Engineer: How does a nanobody grip a surface where exposed acids sit among glycines and a few greasy side chains? That is the problem posed by this Roadblock/LC7 domain-containing protein from Nitrososphaerota.

Target: MNFDELCGKVMNIDSEIRFAGILDKNGQLVSGGYKDGLSSHLLSDESKMSFHYASKAWESRMNLSHRVGKERFSIVEFEKVKQISVPVDAHNILLVSVEPKVEHNKIVTGILSLLNPA

Starting nanobody: QVQLVESGGGLVQAGGSLRLSCAASGSISSLLRMGWYRQAPGKERELVAAIYKYGGSTYYADSVKGRFTISRDNAKNTVYLQMNSLKPEDTAVYYCAAKKSWQSDEYWGQGTQVTVSS

Predicted starting complex, target first:
Amino acid sequence: MNFDELCGKVMNIDSEIRFAGILDKNGQLVSGGYKDGLSSHLLSDESKMSFHYASKAWESRMNLSHRVGKERFSIVEFEKVKQISVPVDAHNILLVSVEPKVEHNKIVTGILSLLNPA
Amino acid sequence: QVQLVESGGGLVQAGGSLRLSCAASGSISSLLRMGWYRQAPGKERELVAAIYKYGGSTYYADSVKGRFTISRDNAKNTVYLQMNSLKPEDTAVYYCAAKKSWQSDEYWGQGTQVTVSS
Repeated sequence: MNFDELCGKVMNIDSEIRFAGILDKNGQLVSGGYKDGLSSHLLSDESKMSFHYASKAWESRMNLSHRVGKERFSIVEFEKVKQISVPVDAHNILLVSVEPKVEHNKIVTGILSLLNPA
Repeated sequence: QVQLVESGGGLVQAGGSLRLSCAASGSISSLLRMGWYRQAPGKERELVAAIYKYGGSTYYADSVKGRFTISRDNAKNTVYLQMNSLKPEDTAVYYCAAKKSWQSDEYWGQGTQVTVSS
């Protein structure tokens, strides 16, 4: 499944998803974006920094894999947004932003099903 | 390159209906998103409705929800906008737009005039 297809299908998991995008290890957005009609709570430069920080946090977690195994997902909840991260391969991570009230387990299960179909 | 040709515009009385069509041609093997923008005199162009290739998810501006319906024939690479319960404020030039990928610029049609008389 290519990244454009993955991001599109992720957007369909729940109507409260605001953003689905693929970041590389350098924090570059290589696919995906905001749902039409929505924008980031952050300014453009802040969004780029946010992606950089997400990539670096993922790199830090990967350094622990020899002790705790491969990361399956991570979740950070802010007052105005919930961010879900799912590694998609050795070099890329899926970042998904949703409304805070959304049950994140539904979103995580949907993403994992797309990545590992039966 | 992608070429977009709109049709179906015209003059209609308030409360009436119109159906817009947009046919895509050219290098169209993968169009991620097609949609409609509109621009009224003296106003900025606004996204009215969009439909995505993967999963068929849609977007509607609040001003048209429940009145307009977007649909897509993937085999013909044609998008339709069914406009019901038309109001004078819907008067605008309607532009078809398409994206090949999340990160690409949009391709634009030449526009079709919709005029709703009171």

Analyst: The target offers a helix running through Asp4, Gly8 and Asn12, and a loop stretch from Leu29 to Gly37 that includes Asp36. Numbering is sequential along each chain, not an antibody scheme. All structures and outcomes here are a model's predictions, plausible but never confirmed by measurement.

Engineer: What happens with binder Tyr52 to Lys and Trp102 to His?

Analyst: Tyr52, in CDR2, rests against target Asp36 and hydrogen-bonds to it. Trp102, in CDR3, bonds to the target's Asp4 backbone and touches Asp4, Cys7, Met11, Ser31 and Gly32. Predicted binding is about the same, so the start remains the working design. The mutant has no reliable pose, leaving that tolerance unexplained.

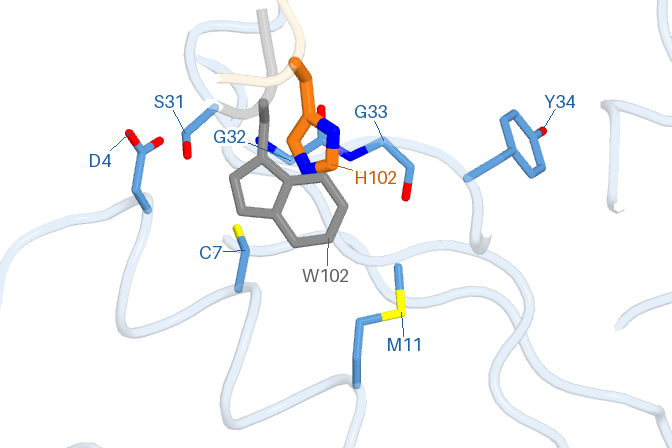
Trp102 to His overlaid on the earlier pose, with the old side chain gray, the new one orange, and target residues including Asp4 and Met11 blue. These views use one predicted model apiece and draw its polar contacts as dashes; some don't hold up in repeat predictions, and the text doesn't count them.

Engineer: And Ser101 to Glu?

Analyst: This CDR3 serine only grazes target Asp4. The mutant underperforms in silico and is dropped. Its placement is uncertain, but a new carboxylate could be repelled by Asp4.

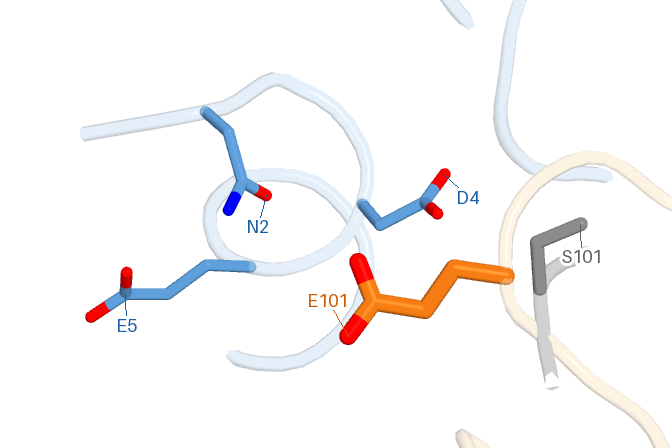
Ser101 to Glu on the earlier pose, near target Asp4 and Glu5.

Engineer: What about Ala50 to Arg with Gln103 to Tyr?

Analyst: Ala50 in CDR2 just reaches target Asp36, while Gln103 in CDR3 hydrogen-bonds to the target's Gly32 backbone. Predicted affinity is lower. No clear geometry emerges; either larger side chain might crowd the target loop.

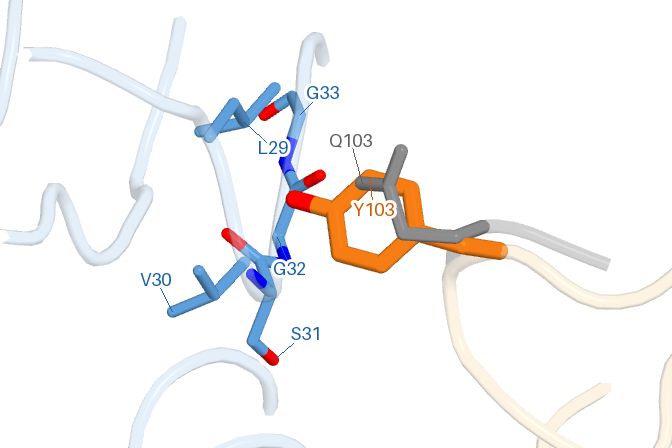
Gln103 to Tyr on the earlier pose, beside target Leu29 through Gly33.

Engineer: Tyr52 to Phe and Tyr54 to Ser?

Analyst: Tyr52 bonds to target Asp36. Tyr54, also in CDR2, lies across the target helix at Asp4, Glu5 and Gly8, with a backbone hydrogen bond to Asn12. The pair gives a predicted loss. The pose is unresolved, and either the missing hydroxyl at 52 or the missing ring at 54 could contribute.

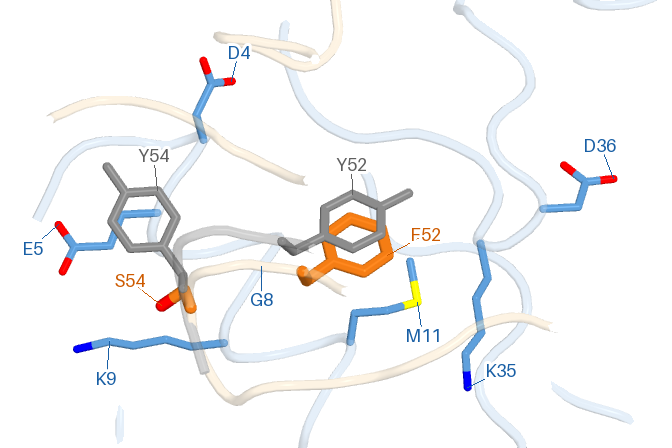
Tyr54 to Ser and Tyr52 to Phe, with target Glu5, Gly8 and Asp36.

Engineer: How does Tyr54 to Asn fare alone?

Analyst: It replaces the ring covering that helix, and the modelled interaction gets weaker. Although the mutant cannot be placed reliably, this isolates position 54. A short amide probably covers the flat surface around target Gly8 poorly.

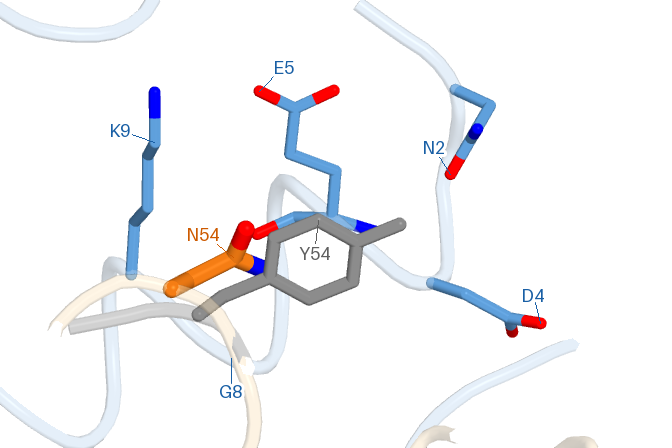
Tyr54 to Asn on the earlier pose, facing target Asp4, Glu5 and Gly8.

Engineer: And Tyr54 to Ser with Tyr59 to Lys?

Analyst: Tyr54 meets the helix, while Tyr59 in CDR2 leans on target Asp36 and Gly37. Predicted binding is weaker. With no dependable structure, I can only infer that a positive charge near Asp36 fails to repay the lost aromatic packing.

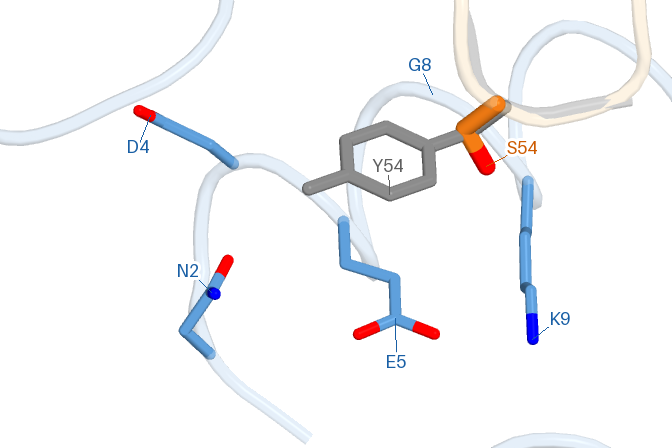
Tyr54 to Ser on the earlier pose, near target Glu5 and Gly8.

Engineer: What of Ala50 to Lys and Gly55 to Phe?

Analyst: Ala50 brushes target Asp36, and Gly55 in CDR2 makes a backbone hydrogen bond to target Asn12. This mutant underperforms in silico, and its pose is unclear. Both mutants with a long cation at 50 lose ground, which suggests limited room, though neither isolates that swap.

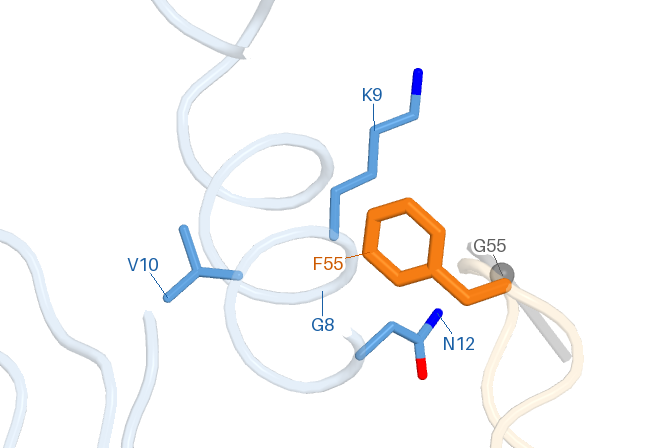
Gly55 to Phe on the earlier pose, beside target Gly8, Lys9 and Asn12.

Engineer: Gly55 to Lys with Gly56 to Val?

Analyst: Gly55 has that bond to target Asn12, which neighbouring Gly56 scarcely reaches. Predicted binding is far stronger, and this becomes the working design. Lys55 keeps the backbone bond, and Val56 settles against target Gly8 as Tyr54 loses that contact. Binder Ser57 switches to a backbone bond with Asn12, and Gln103 gains packing against target Leu29 and Ser31. Replacing the glycines may stiffen CDR2 while adding nonpolar surface, but neither swap can take sole credit.

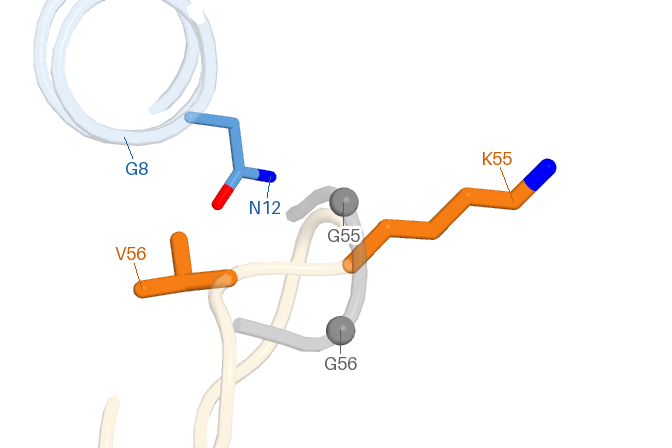
Gly55 to Lys and Gly56 to Val, with target Gly8 and Asn12.

Engineer: From there, what do Ser57 to Val and Trp102 to Tyr do?

Analyst: Ser57 in CDR2 has its backbone bond to target Asn12. Trp102 bonds to the target's Asp4 backbone and now contacts Asp4, Gly8, Met11 and Gly32. The predicted loss is large, with no trustworthy pose. Branching at 57 might distort CDR2, or the smaller ring might bridge the target's helix and loop less well.

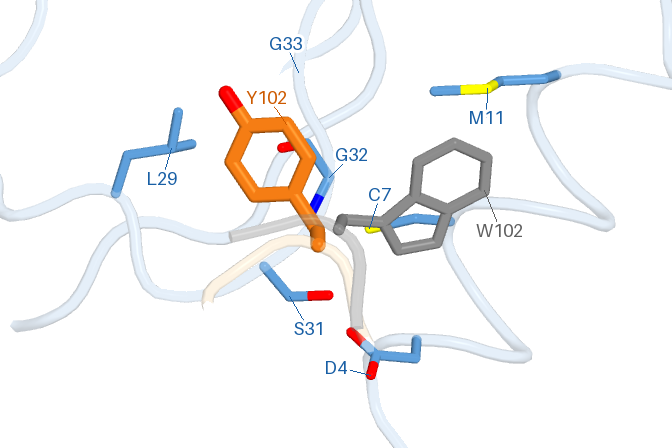
Trp102 to Tyr on the earlier pose, among target Asp4, Met11 and Gly32.

Engineer: How about Arg33 to Lys and Glu106 to Asp?

Analyst: Binder Arg33, in CDR1, forms a salt bridge with target Asp36; Glu106 in CDR3 has no lasting target contact. Predicted affinity is higher, and both swaps are carried forward. Lys33 keeps the bridge, while Asp106 still makes no steady contact. Binder Leu32 now meets target Asp4, and Tyr54 gains target Gly8 and Lys9. Binder Lys55 and Ser57 lose their backbone bonds to Asn12, and Val56 leaves Gly8. The shorter cation may let the nanobody seat differently, though Asp106 could contribute indirectly.

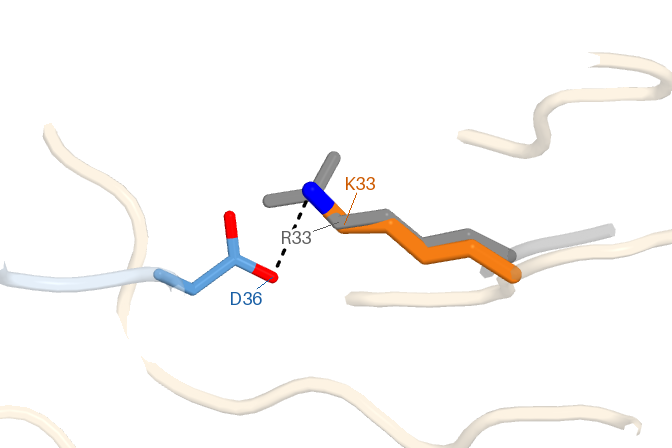
Arg33 to Lys beside target Asp36.

Engineer: Val56 to Leu with Ser101 to Pro?

Analyst: Val56 now sits against target Asn12 and makes a backbone bond to it, while Ser101 skims target Asp4. The modelled interaction gets much weaker. The geometry is uncertain: leucine may fit poorly, or proline may bend CDR3 just before Trp102.

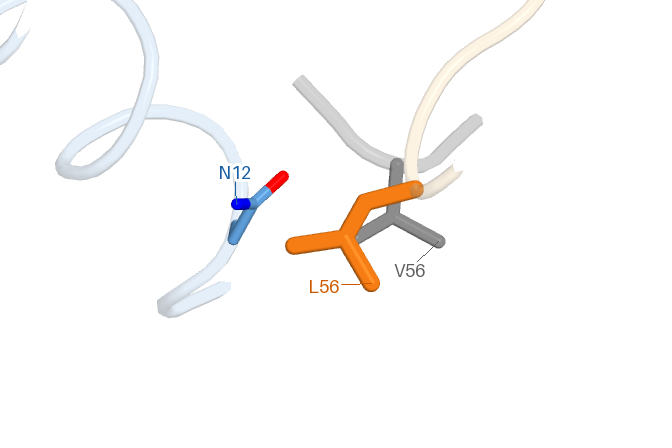
Val56 to Leu on the earlier pose, next to target Asn12.

Engineer: And Gln103 to Lys alone?

Analyst: Gln103 touches target Leu29 and Val30 and bonds to the Gly32 backbone. The mutant outperforms the working design in silico and replaces it. Lys103 itself only grazes Val30. Its neighbour Trp102, however, gains target Leu29 and Val30, and trades packing against Asp4 for a backbone hydrogen bond to it. Lysine probably helps by yielding that nonpolar patch to the indole.

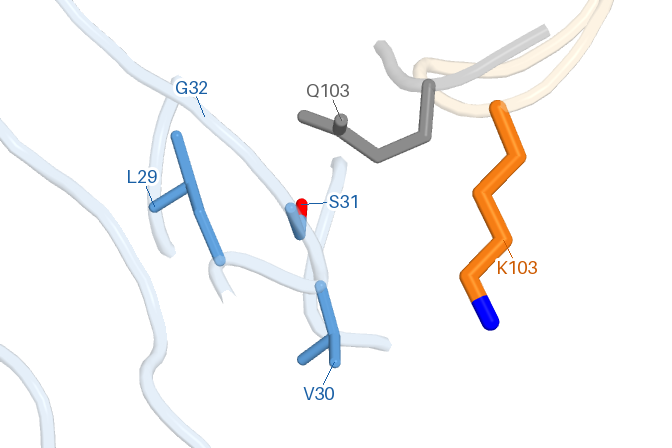
Gln103 to Lys, with target Leu29 through Gly32.

Engineer: What about Lys33 to Arg with Tyr54 to His?

Analyst: Binder Lys33 pairs with target Asp36. Tyr54 covers target Asp4, Glu5, Gly8 and Lys9, with its backbone bond to Asn12. Predicted affinity is far lower, and no pose is dependable. Arginine made the bridge in earlier designs, so the smaller ring is a suspect, but both swaps may cost something.

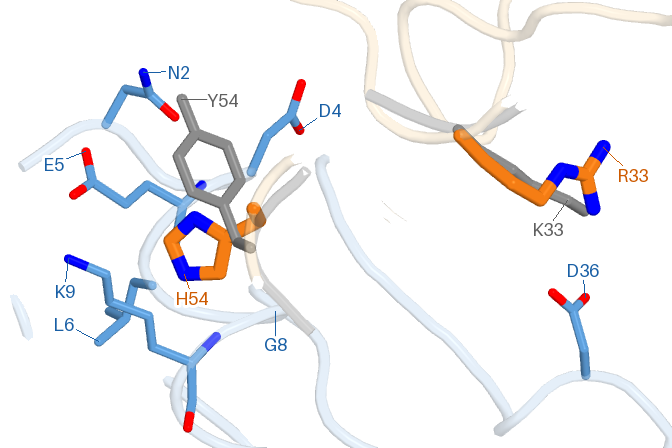
Tyr54 to His and Lys33 to Arg on the earlier pose, with target Glu5, Gly8 and Asp36.

Engineer: And Tyr54 to His with Val56 to Met?

Analyst: Tyr54 spans that same helical patch, and Val56 holds target Asn12. This brings a large predicted loss, without a settled pose. Histidine may again cover too little of the helix, and flexible methionine may be a poor substitute for compact valine.

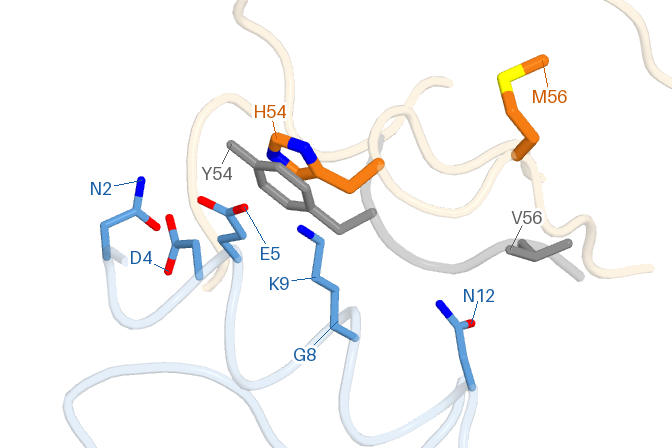
Tyr54 to His and Val56 to Met on the earlier pose, near target Gly8 and Asn12.

Engineer: Val56 to Leu with Trp102 to His?

Analyst: Val56 contacts target Asn12. Trp102 lies along target Leu29 through Gly32, hydrogen-bonding to Asp4 and Gly32. Predicted binding is much weaker, and the arrangement is unclear. Lost indole packing could matter, but histidine here was tolerated alongside Lys52 in the starting design. Leucine at 56 appears in another large loss, so it may be responsible.

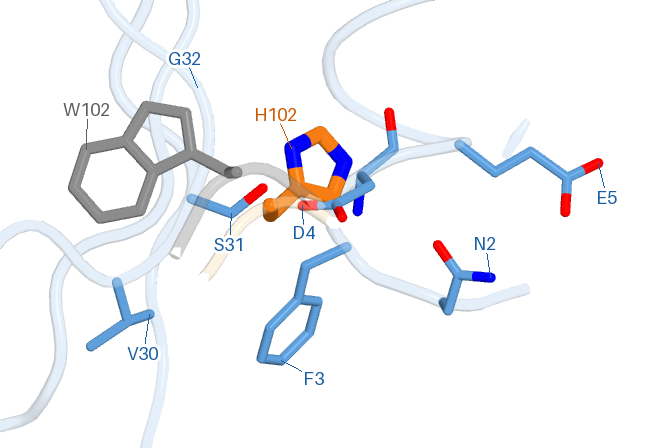
Trp102 to His on the earlier pose, beside target Asp4, Val30 and Gly32.

Engineer: What do Tyr54 to Trp and Lys55 to Arg do?

Analyst: Tyr54 covers the helix, and Lys55 now rests on target Met11. Predicted affinity is essentially unchanged, so the working design stays. Trp54 keeps target Glu5, Gly8, Lys9 and the Asn12 bond, but not Asp4. Arg55 touches target Gly8, Met11 and Lys35, while binder Tyr52 loses its packing against Asp36. A large aromatic seems acceptable at 54, and repulsion from Lys35 may offset arginine's added contact.

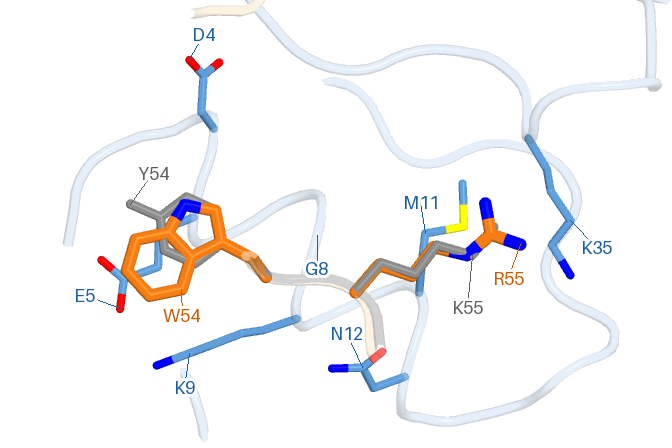
Tyr54 to Trp and Lys55 to Arg, with target Gly8, Met11 and Lys35.

Engineer: Which design is best overall?

Analyst: The one carrying Arg33 to Lys, Gly55 to Lys, Gly56 to Val, Gln103 to Lys and Glu106 to Asp. Its predicted binding is far stronger than the start's, and its interface is modelled with confidence.

Final sequence: QVQLVESGGGLVQAGGSLRLSCAASGSISSLLKMGWYRQAPGKERELVAAIYKYKVSTYYADSVKGRFTISRDNAKNTVYLQMNSLKPEDTAVYYCAAKKSWKSDDYWGQGTQVTVSS

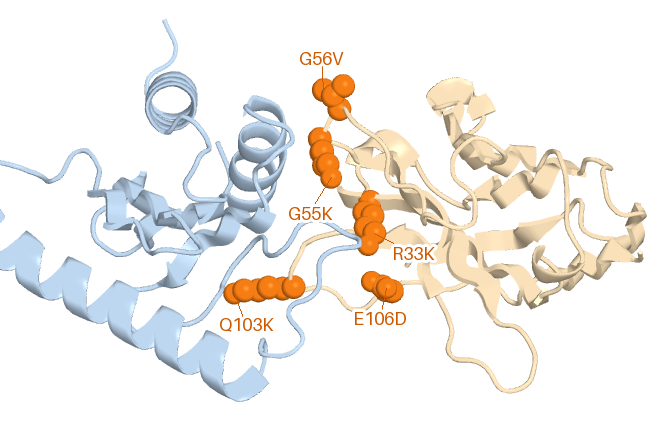
The final complex, with the target pale blue, the binder pale orange and the changed side chains as orange spheres.

Engineer: So what does this target want from a binder?

Analyst: Against the target helix, the predictions favor a large aromatic at binder position 54, followed by lysine and valine in place of glycines, with backbone hydrogen bonds to target Asn12. Around target Asp36, they favor a salt bridge from binder Lys33, surrounded by Tyr52, Tyr59 and framework Leu47, although those neighbours' individual worth is not established. Along target Leu29 to Gly32, they favor binder Trp102, with Lys103 apparently leaving it room.

They disfavor smaller side chains at binder position 54 and glutamate at 101. Long cations at 50, longer side chains at 56 and proline at 101 also look risky, but that evidence comes only from paired swaps.